Student: The target is a putative nucleic acid-binding protein from Coriobacteriia.

Target sequence: MVVMDCSAVIEMCRNTQKGRALRQLLLEGEQVMAPDLLKIELRNVVWKYRRAGHLSEKEASLWIQTALGVVDSFVPSDVNIDEAYAEAVLREHPVYDMLYATLARRHACCLFTLDKRLVTVCQEMGVNCIEEVAL

Starting binder: GFEADLAELERRKERAEGNLFLLFALEEYDKEIREALRRGDFDEARRLFAEARETSDGLERADEALARN

Computed backbone of the complex, before any changes:
């Protein structure tokens, strides 16, 4: 089982060196989990791309369905929001990232992310965090 | 006929290998097109082929834009 943030989910859908590397690290049949916050973050990414003229409405709908399909289960934020807030205060790091990190810690699983700052904080928390190996 | 259009759709799916945004969209159009052909709705099938090409091209452009954030 792994937890993925929005950046990792999006990149895993792409035929890039980073996307292929992430897919290789994911064992066949391994479950992907994320906080339900990811649904909001994904739509915000798509909204920005639509406003920039990069996606039509139909393209955006297909894009969202594809990215959401990477995640096998979404965890309601209420489950770990208090823990995430406590860690955000303690580590002076945004609560959004702490939802992902504390979820991974609760399940003793890796967090896949492209955010180097989050990787550093995860190490301090004892969470194995996988950033795609530098190429 | 439609054999050439189906072959084009397959070439686009092969080109999309490793890109789930493109592949998912093309597979969805493939399902809708085959359903339209099965029921003999050839005007709908032609419209769907055109839309599949346009959407696939648009998603390719969007993928290029993602390279910058």
């Amino acid at each position: 089982m792994v937890v993925m943030d929005c950046s990792a989910v999006i990149e895993m859908c792409r035929n890039t060196q980073k996307g292929r590397a992430l897919r290789q690290l994911l064992l066949e049949g391994e479950q992907v989990m994320a906080p339900d916050l990811l649904k909001i973050e994904l739509r915000n990414v798509v909204w920005k791309y639509r406003r920039a003229g990069h996606l039509s409405e139909k393209e955006a709908s297909l894009w969202i369905q594809t990215a959401l399909g990477v995640v096998d289960s979404f965890v309601p934020s209420d489950v770990n929001i208090d823990e995430a807030y406590a860690e955000a205060v303690l580590r002076e790091h945004p609560v959004y990232d702490m939802l992902y990190a504390t979820l991974a810690r609760r399940h003793a699983c890796c967090l896949f992310t492209l955010d180097k700052r989050l990787v550093t904080v995860c190490q301090e928390m004892g969470v194995n965090c996988i950033e795609e190996v530098a190429l | 006929g439609f054999e050439a259009d189906l072959a084009e759709l397959e070439r686009r799916k092969e080109r999309a290998e490793g890109n789930l945004f493109l592949l998912f969209a093309l597979e969805e159009y493939d399902k809708e097109i085959r359903e339209a052909l099965r029921r003999g709705d050839f005007d709908e099938a032609r419209r769907l082929f055109a839309e599949a090409r346009e959407t696939s091209d648009g998603l390719e452009r969007a993928d290029e834009a993602l390279a910058r954030n």

Tutor: All structures and outcomes here come from prediction, not measurement, and real binding may differ.

Student: The first round is L6F/D30E/A67S. Binder L6 and D30 make no steady target contact, while A67 grazes target R14. Is this bad news for predicted binding?

Tutor: No, the prediction is good news, and this becomes the current lead. S67 hydrogen-bonds to target R14, and binder E17 gains a hydrogen bond to target N15. F6 and E30 stay off the interface. The serine hydroxyl plausibly helps, though its effect isn't isolated.

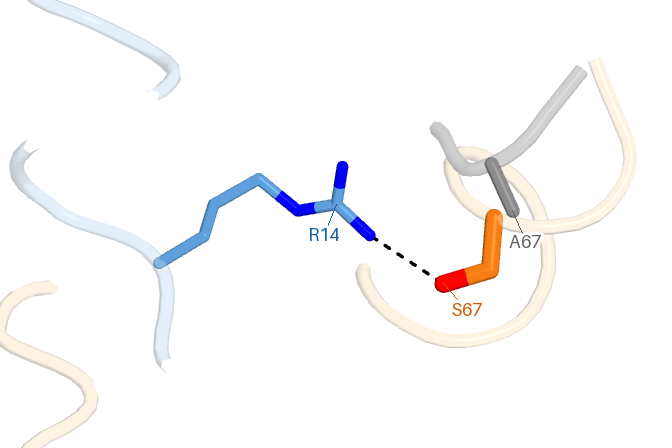
A67S beside target R14, with the old side chain gray, the new one orange and target residues blue. Here and below, any dashes link polar atoms that lie close in one sampled model; a bond that most other predictions lack is treated as absent in the text.

Student: Binder loop residue N19 lightly touches target C13, R14 and N15. How does N19R affect the computed thermodynamic favourability of binding?

Tutor: Predicted favourability drops sharply, and no reliable pose emerges. A long, positive side chain may be unwelcome so near target R14.

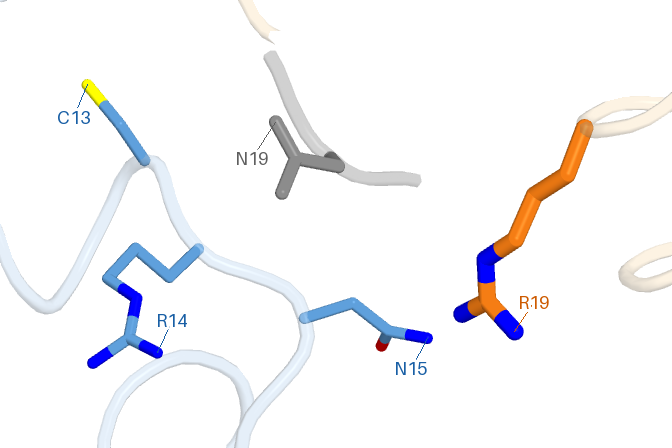
N19R overlaid on the earlier pose, with target C13, R14 and N15.

Student: Is F21L/E54R predicted to bind more tightly than the current lead? F21, in the binder's second helix, packs against target I10, C13, R14, W63 and T66; E54 brushes target E59.

Tutor: No, predicted binding is far weaker, with no dependable placement. Leucine may underfill the ring's space, but E54R could also contribute.

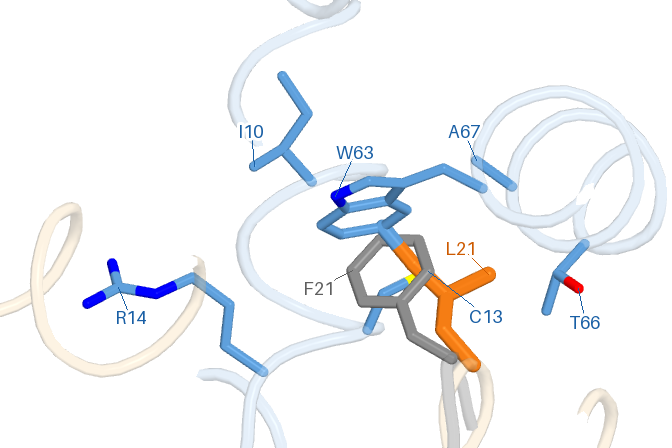
F21L among target I10, C13, R14, W63, T66 and A67.

Student: G58, in the binder's third helix, just reaches target H54 and E59. Is G58D expected to hold on more tightly?

Tutor: Seemingly not; its modelled grip loosens. D58 presses against target E59, so like charges probably repel. Binder A25 and L66 also lose their packing on target L62 and W63, respectively.

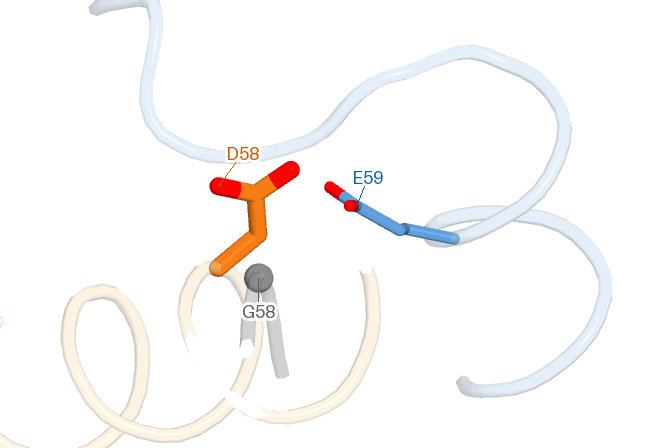
G58D next to target E59.

Student: Is F21Y/E54K favourable? Again, F21 sits in the patch around target W63, and E54 skims target E59.

Tutor: No, it is predicted to be strongly unfavourable. Y21 keeps most of the packing and hydrogen-bonds to the backbone of target I10, while K54 hardly touches E59. A hydroxyl may suit this largely nonpolar patch poorly, though both F21 variants also make binder position 54 positive.

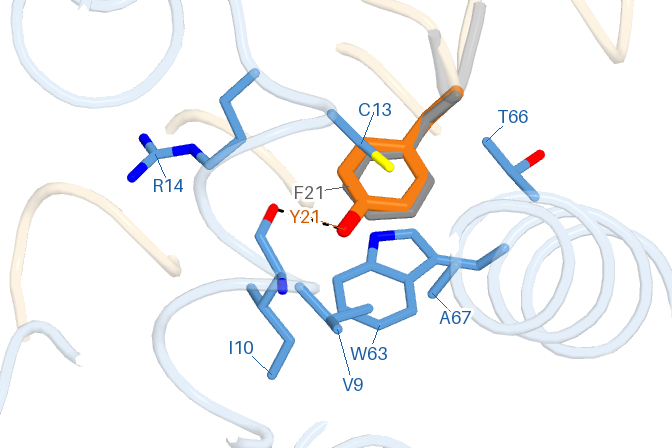
F21Y among target I10, C13, R14, W63 and T66.

Student: Binder L59 rests against target E59. How does L59M alter recognition?

Tutor: Predicted recognition worsens. M59 reaches target L62 as well as E59, while binder E17 loses its side-chain bond to target N15. The contacts offer no clear explanation.

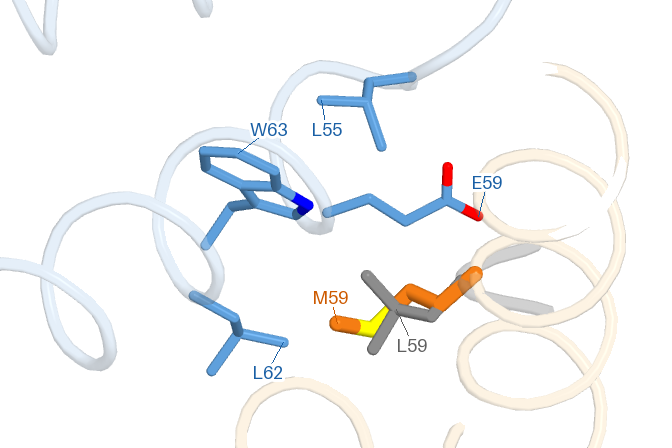
L59M with target L55, E59, L62 and W63.

Student: Binder F24 lies against target L62, Q65 and T66. Is F24L bad news?

Tutor: Neither good nor bad, by the prediction, so the lead stays. L24 retains only T66, suggesting the ring is dispensable. The bond from binder E17 to target N15 disappears here too, so it may matter little.

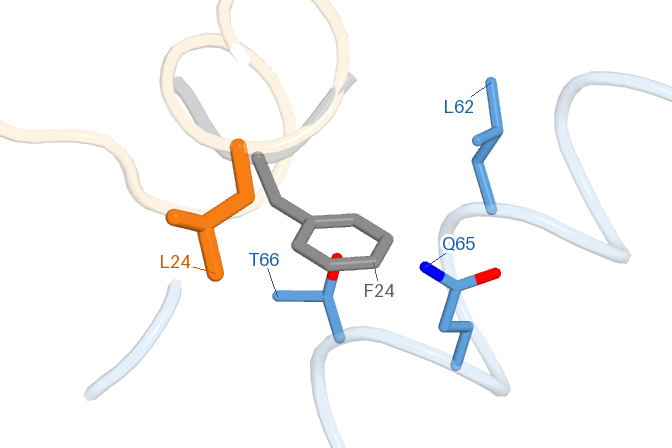
F24L with target L62, Q65 and T66.

Student: Binder E17 hydrogen-bonds to target N15, A25 packs against target L62, and D63 makes a salt bridge and backbone hydrogen bond with target R14. What does E17R/A25V/D63F do to computed binding favourability?

Tutor: It falls steeply in the prediction, leaving no trustworthy pose. Removing R14's acidic partner is a likely cause, though the substitutions can't be separated.

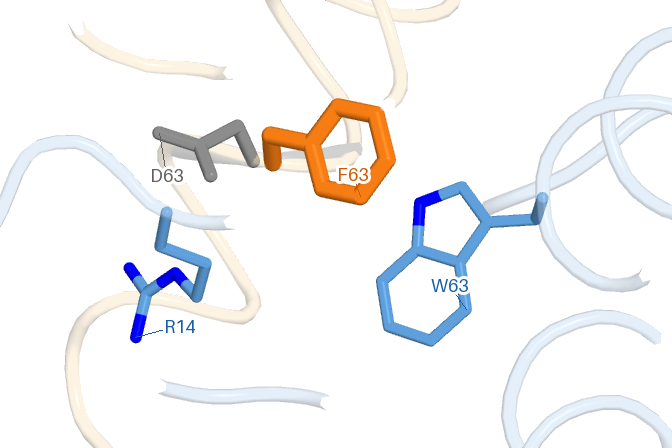
D63F overlaid on the earlier pose, with target R14 and W63.

Student: Is G18A/Y29R/L66Q predicted to bind more tightly than the lead? Binder G18 grazes target C13 and R23, Y29 grazes target K58 and L62, and L66 nestles against target R14, Y49 and W63.

Tutor: No, binding is expected to be much weaker, and the pose is uncertain. Polar glutamine may suit those aromatic neighbours poorly, or the loop may need glycine's flexibility.

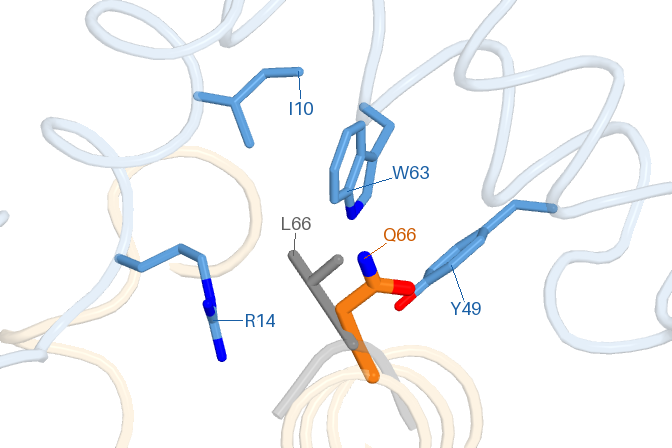
L66Q overlaid on the earlier pose, with target I10, R14, Y49 and W63.

Student: Is E51A/G58D/L59G expected to grip better? Binder E51 brushes target K58, G58 brushes target H54 and E59, and L59 leans on that same glutamate.

Tutor: Seemingly not; the predicted grip is far looser, with no convincing arrangement. G58D already looks harmful alone, and another glycine may sacrifice packing and helix stability.

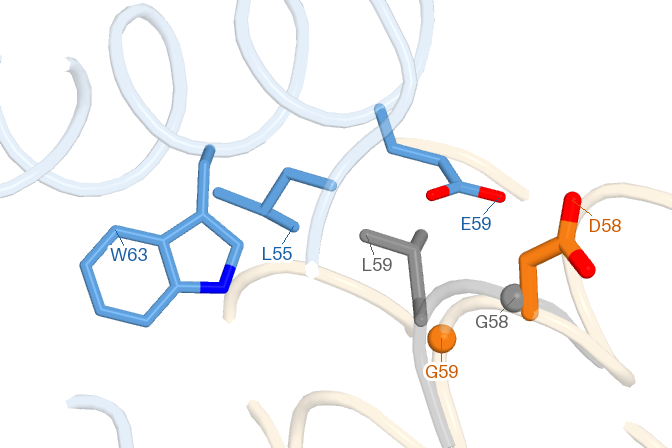
G58D/L59G overlaid on the earlier pose, with target L55, E59 and W63.

Student: Is F21M/F24Q/L59F a favourable change? Binder F21 fills the patch by target W63, F24 covers target L62, Q65 and T66, and L59 meets target E59.

Tutor: No, it is computed to be very unfavourable, and the binder finds no secure position. Losing F21's ring or crowding position 59 could each be responsible.

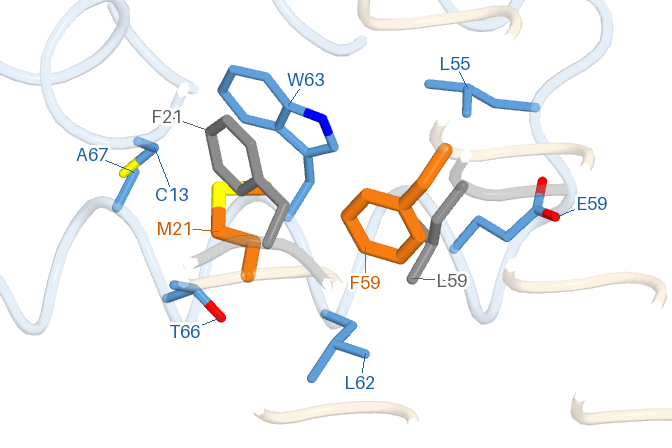
F21M/L59F with target C13, E59, L62, W63 and T66.

Student: How does F24E/T55I alter recognition? Binder F24 contacts target L62, Q65 and T66, while T55, in the third helix, only skims target K58, E59 and L62.

Tutor: Predicted recognition improves, making this the current lead. E24 hydrogen-bonds to target T66, and I55 packs against target K58 and E59, probably along their nonpolar stems. Binder F21 also gains target A67, while A25 leaves target L62. Either substitution could supply the benefit.

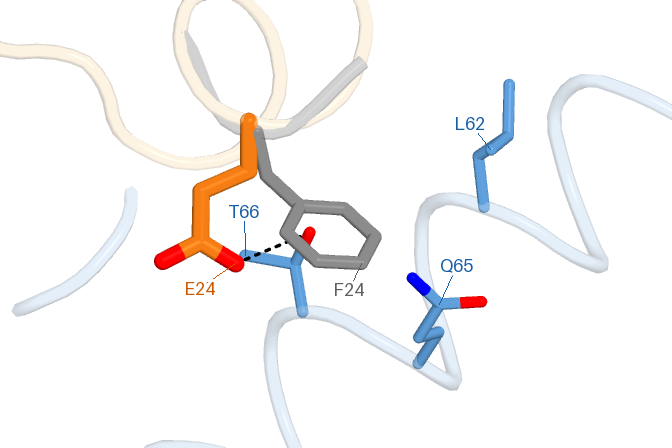
F24E with target L62, Q65 and T66.

Student: Binder D63 still forms its salt bridge and backbone bond with target R14. Is D63W bad news?

Tutor: Yes, very bad news in the prediction, with no credible pose. Tryptophan adds bulk and cannot balance arginine's charge; either could explain it.

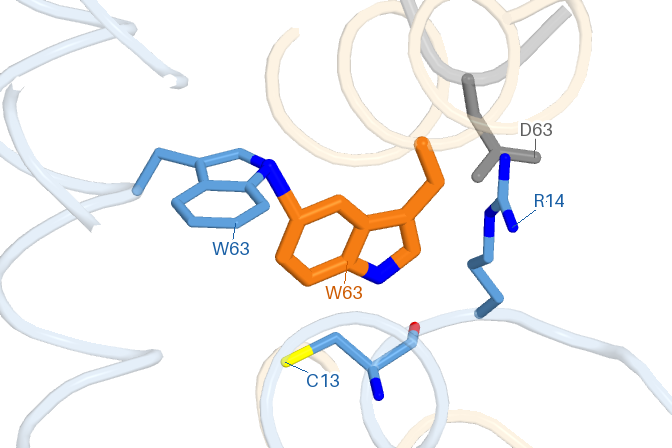
D63W with target C13, R14 and W63.

Student: L22, in the binder's second helix, has no lasting target contact. How does L22I affect modelled binding favourability?

Tutor: It goes up in the prediction, and this becomes the current lead. I22 makes no steady contact either, so the interface doesn't explain the gain.

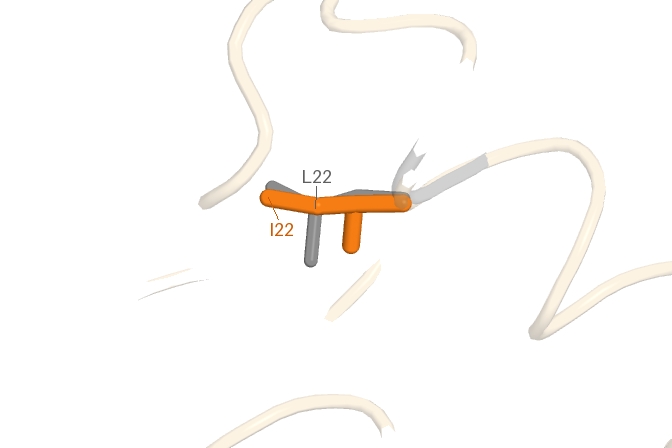
L22I, with no target residue close enough to be drawn.

Student: In this lead, binder I55 packs against target K58, and A65 against target H54. Is I55K/A65Q predicted to bind more tightly?

Tutor: No, modelled binding is far weaker, without a reliable placement. The new lysine may repel target K58, and glutamine may crowd H54.

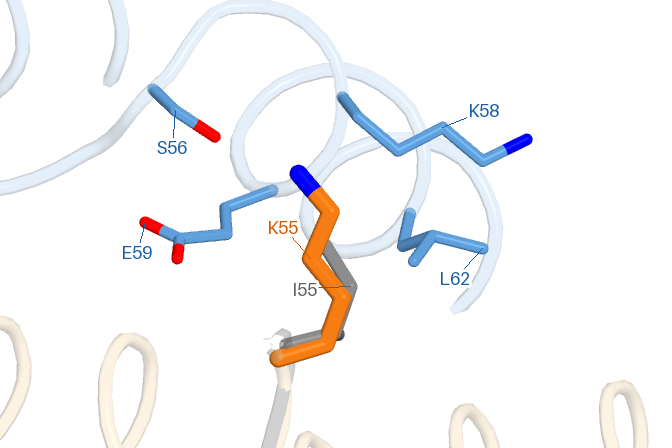
I55K overlaid on the earlier pose, with target S56, K58, E59 and L62.

Student: Binder N19 now packs against target R14 and hydrogen-bonds to its backbone. L20 packs against target C13, with a backbone-to-backbone bond, and L66 meets target R14, Y49 and W63. Is N19W/L20I/L66Q predicted to hold on more tightly?

Tutor: Seemingly not; the expected grip weakens greatly, and no pose is dependable. Like arginine, tryptophan may be too large at position 19, but L20I and L66Q are suspects too.

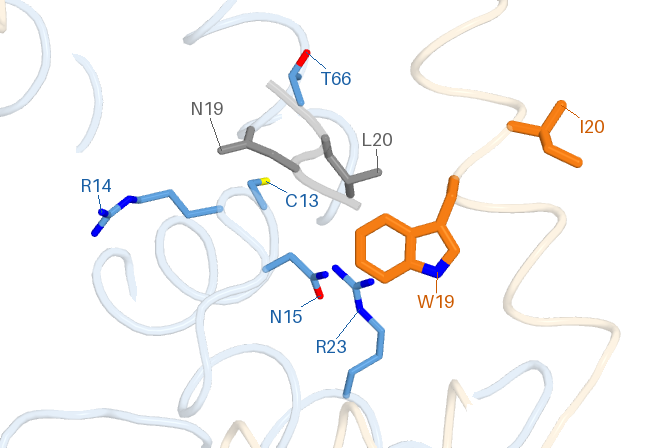
N19W/L20I overlaid on the earlier pose, with target C13, R14 and N15.

Student: Binder A62 touches target L55, A65 touches target H54, and S67 hydrogen-bonds to target R14. Is A62S/A65N/S67E favourable?

Tutor: No, it is predicted to be highly unfavourable. S62 keeps its contact, N65 adds a hydrogen bond to H54, and E67 forms a salt bridge with R14. However, binder N19 and L66 lose packing on target R14 and W63, respectively. The new polar bonds perhaps fail to repay that loss.

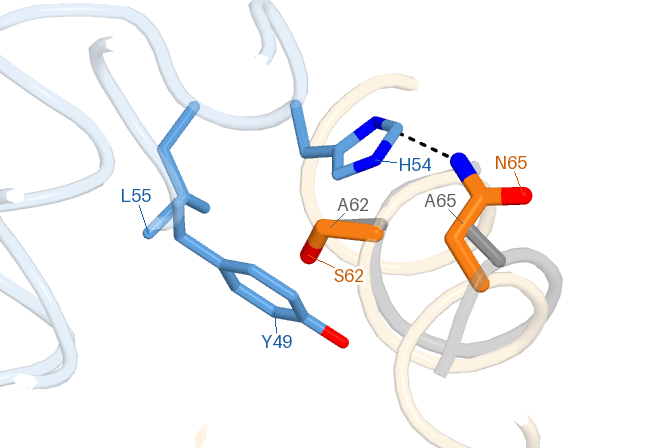
A62S/A65N with target Y49, H54 and L55.

Student: Binder E28 hydrogen-bonds to target Q65, E51 grazes target K58, and L59 packs against target E59. How does E28A/E51R/L59Q alter recognition?

Tutor: Predicted recognition worsens greatly. The pose shifts: A28 meets target L62, R51 bonds to target E59 and the H54 backbone, and Q59 loses steady contact. Binder Y29 and E32 gain contacts, but E24's hydrogen bond, I55's packing and D63's backbone bond vanish. The new arrangement apparently cannot replace the old.

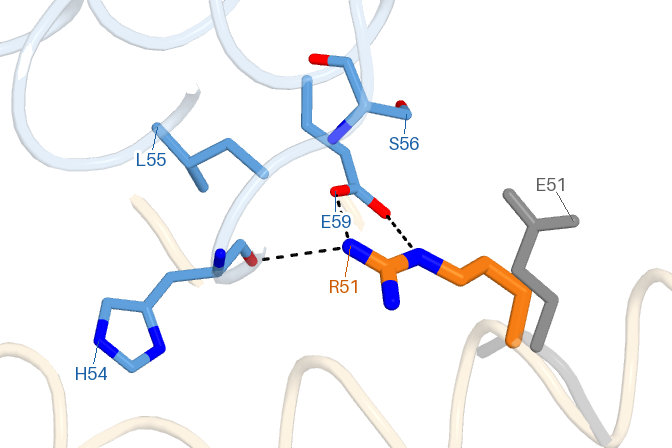
E51R with target H54, L55, S56 and E59, the old binder overlaid on the new pose.

Student: Is D63L bad news? Binder D63 is still paired with target R14 through its charge and backbone.

Tutor: Yes, the predicted loss is large. L63 packs against target R14 and W63, but both polar links are gone. Since leucine, tryptophan and the phenylalanine-containing variant all fare badly, charge pairing probably matters more here than nonpolar contact.

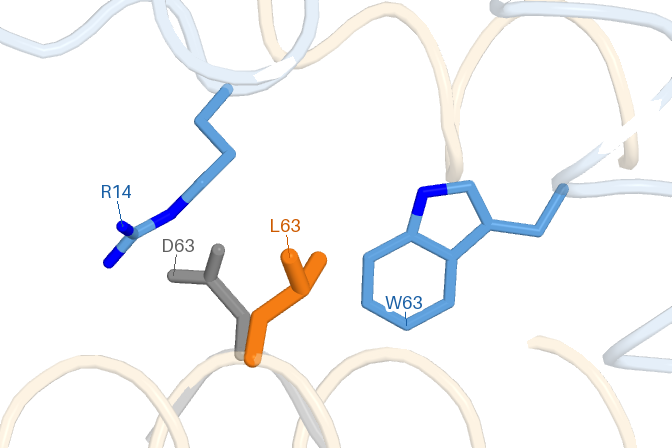
D63L with target R14 and W63.

Student: Which design is best overall?

Tutor: The lead carrying L6F/L22I/F24E/D30E/T55I/A67S, which is predicted to bind far better than the start, with a confidently modelled interface.

Final binder: GFEADFAELERRKERAEGNLFILEALEEYEKEIREALRRGDFDEARRLFAEAREISDGLERADEALSRN

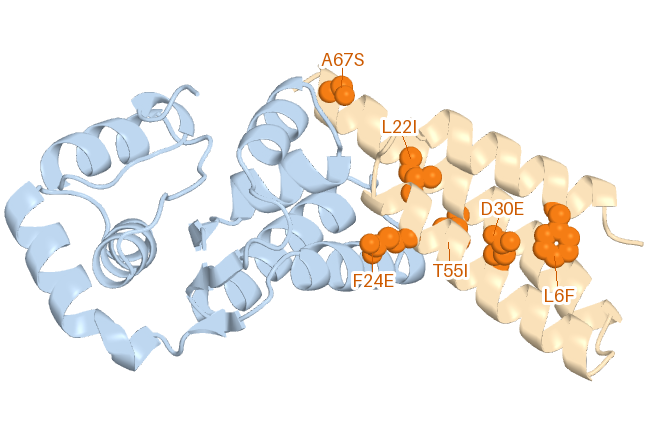
The final complex, with the target pale blue, the binder pale orange and side chains differing from the start as orange spheres.

Student: What does this target want from a binder?

Tutor: The predictions favour surrounding target R14 with an acidic D63, a compact polar N19 and a hydrogen-bonding S67. Beside these, they favour nonpolar packing: binder F21 in the patch around target I10, C13 and W63, L20 on target C13, and L66 against target Y49 and W63. The support for F21, L20, L66 and S67 comes from combined substitutions, so it is less certain.

Further out, the favoured binder puts I55 on target K58, L59 on target E59, and small alanines at 62 and 65 against target L55 and H54. Its position 24 needs no aromatic ring, and E24 and E28 hydrogen-bond to target T66 and Q65.

The predictions argue against hydrophobic replacements for binder D63, bulk at 19, an acid at 58 beside target E59, and trading established packing for extra polar bonds.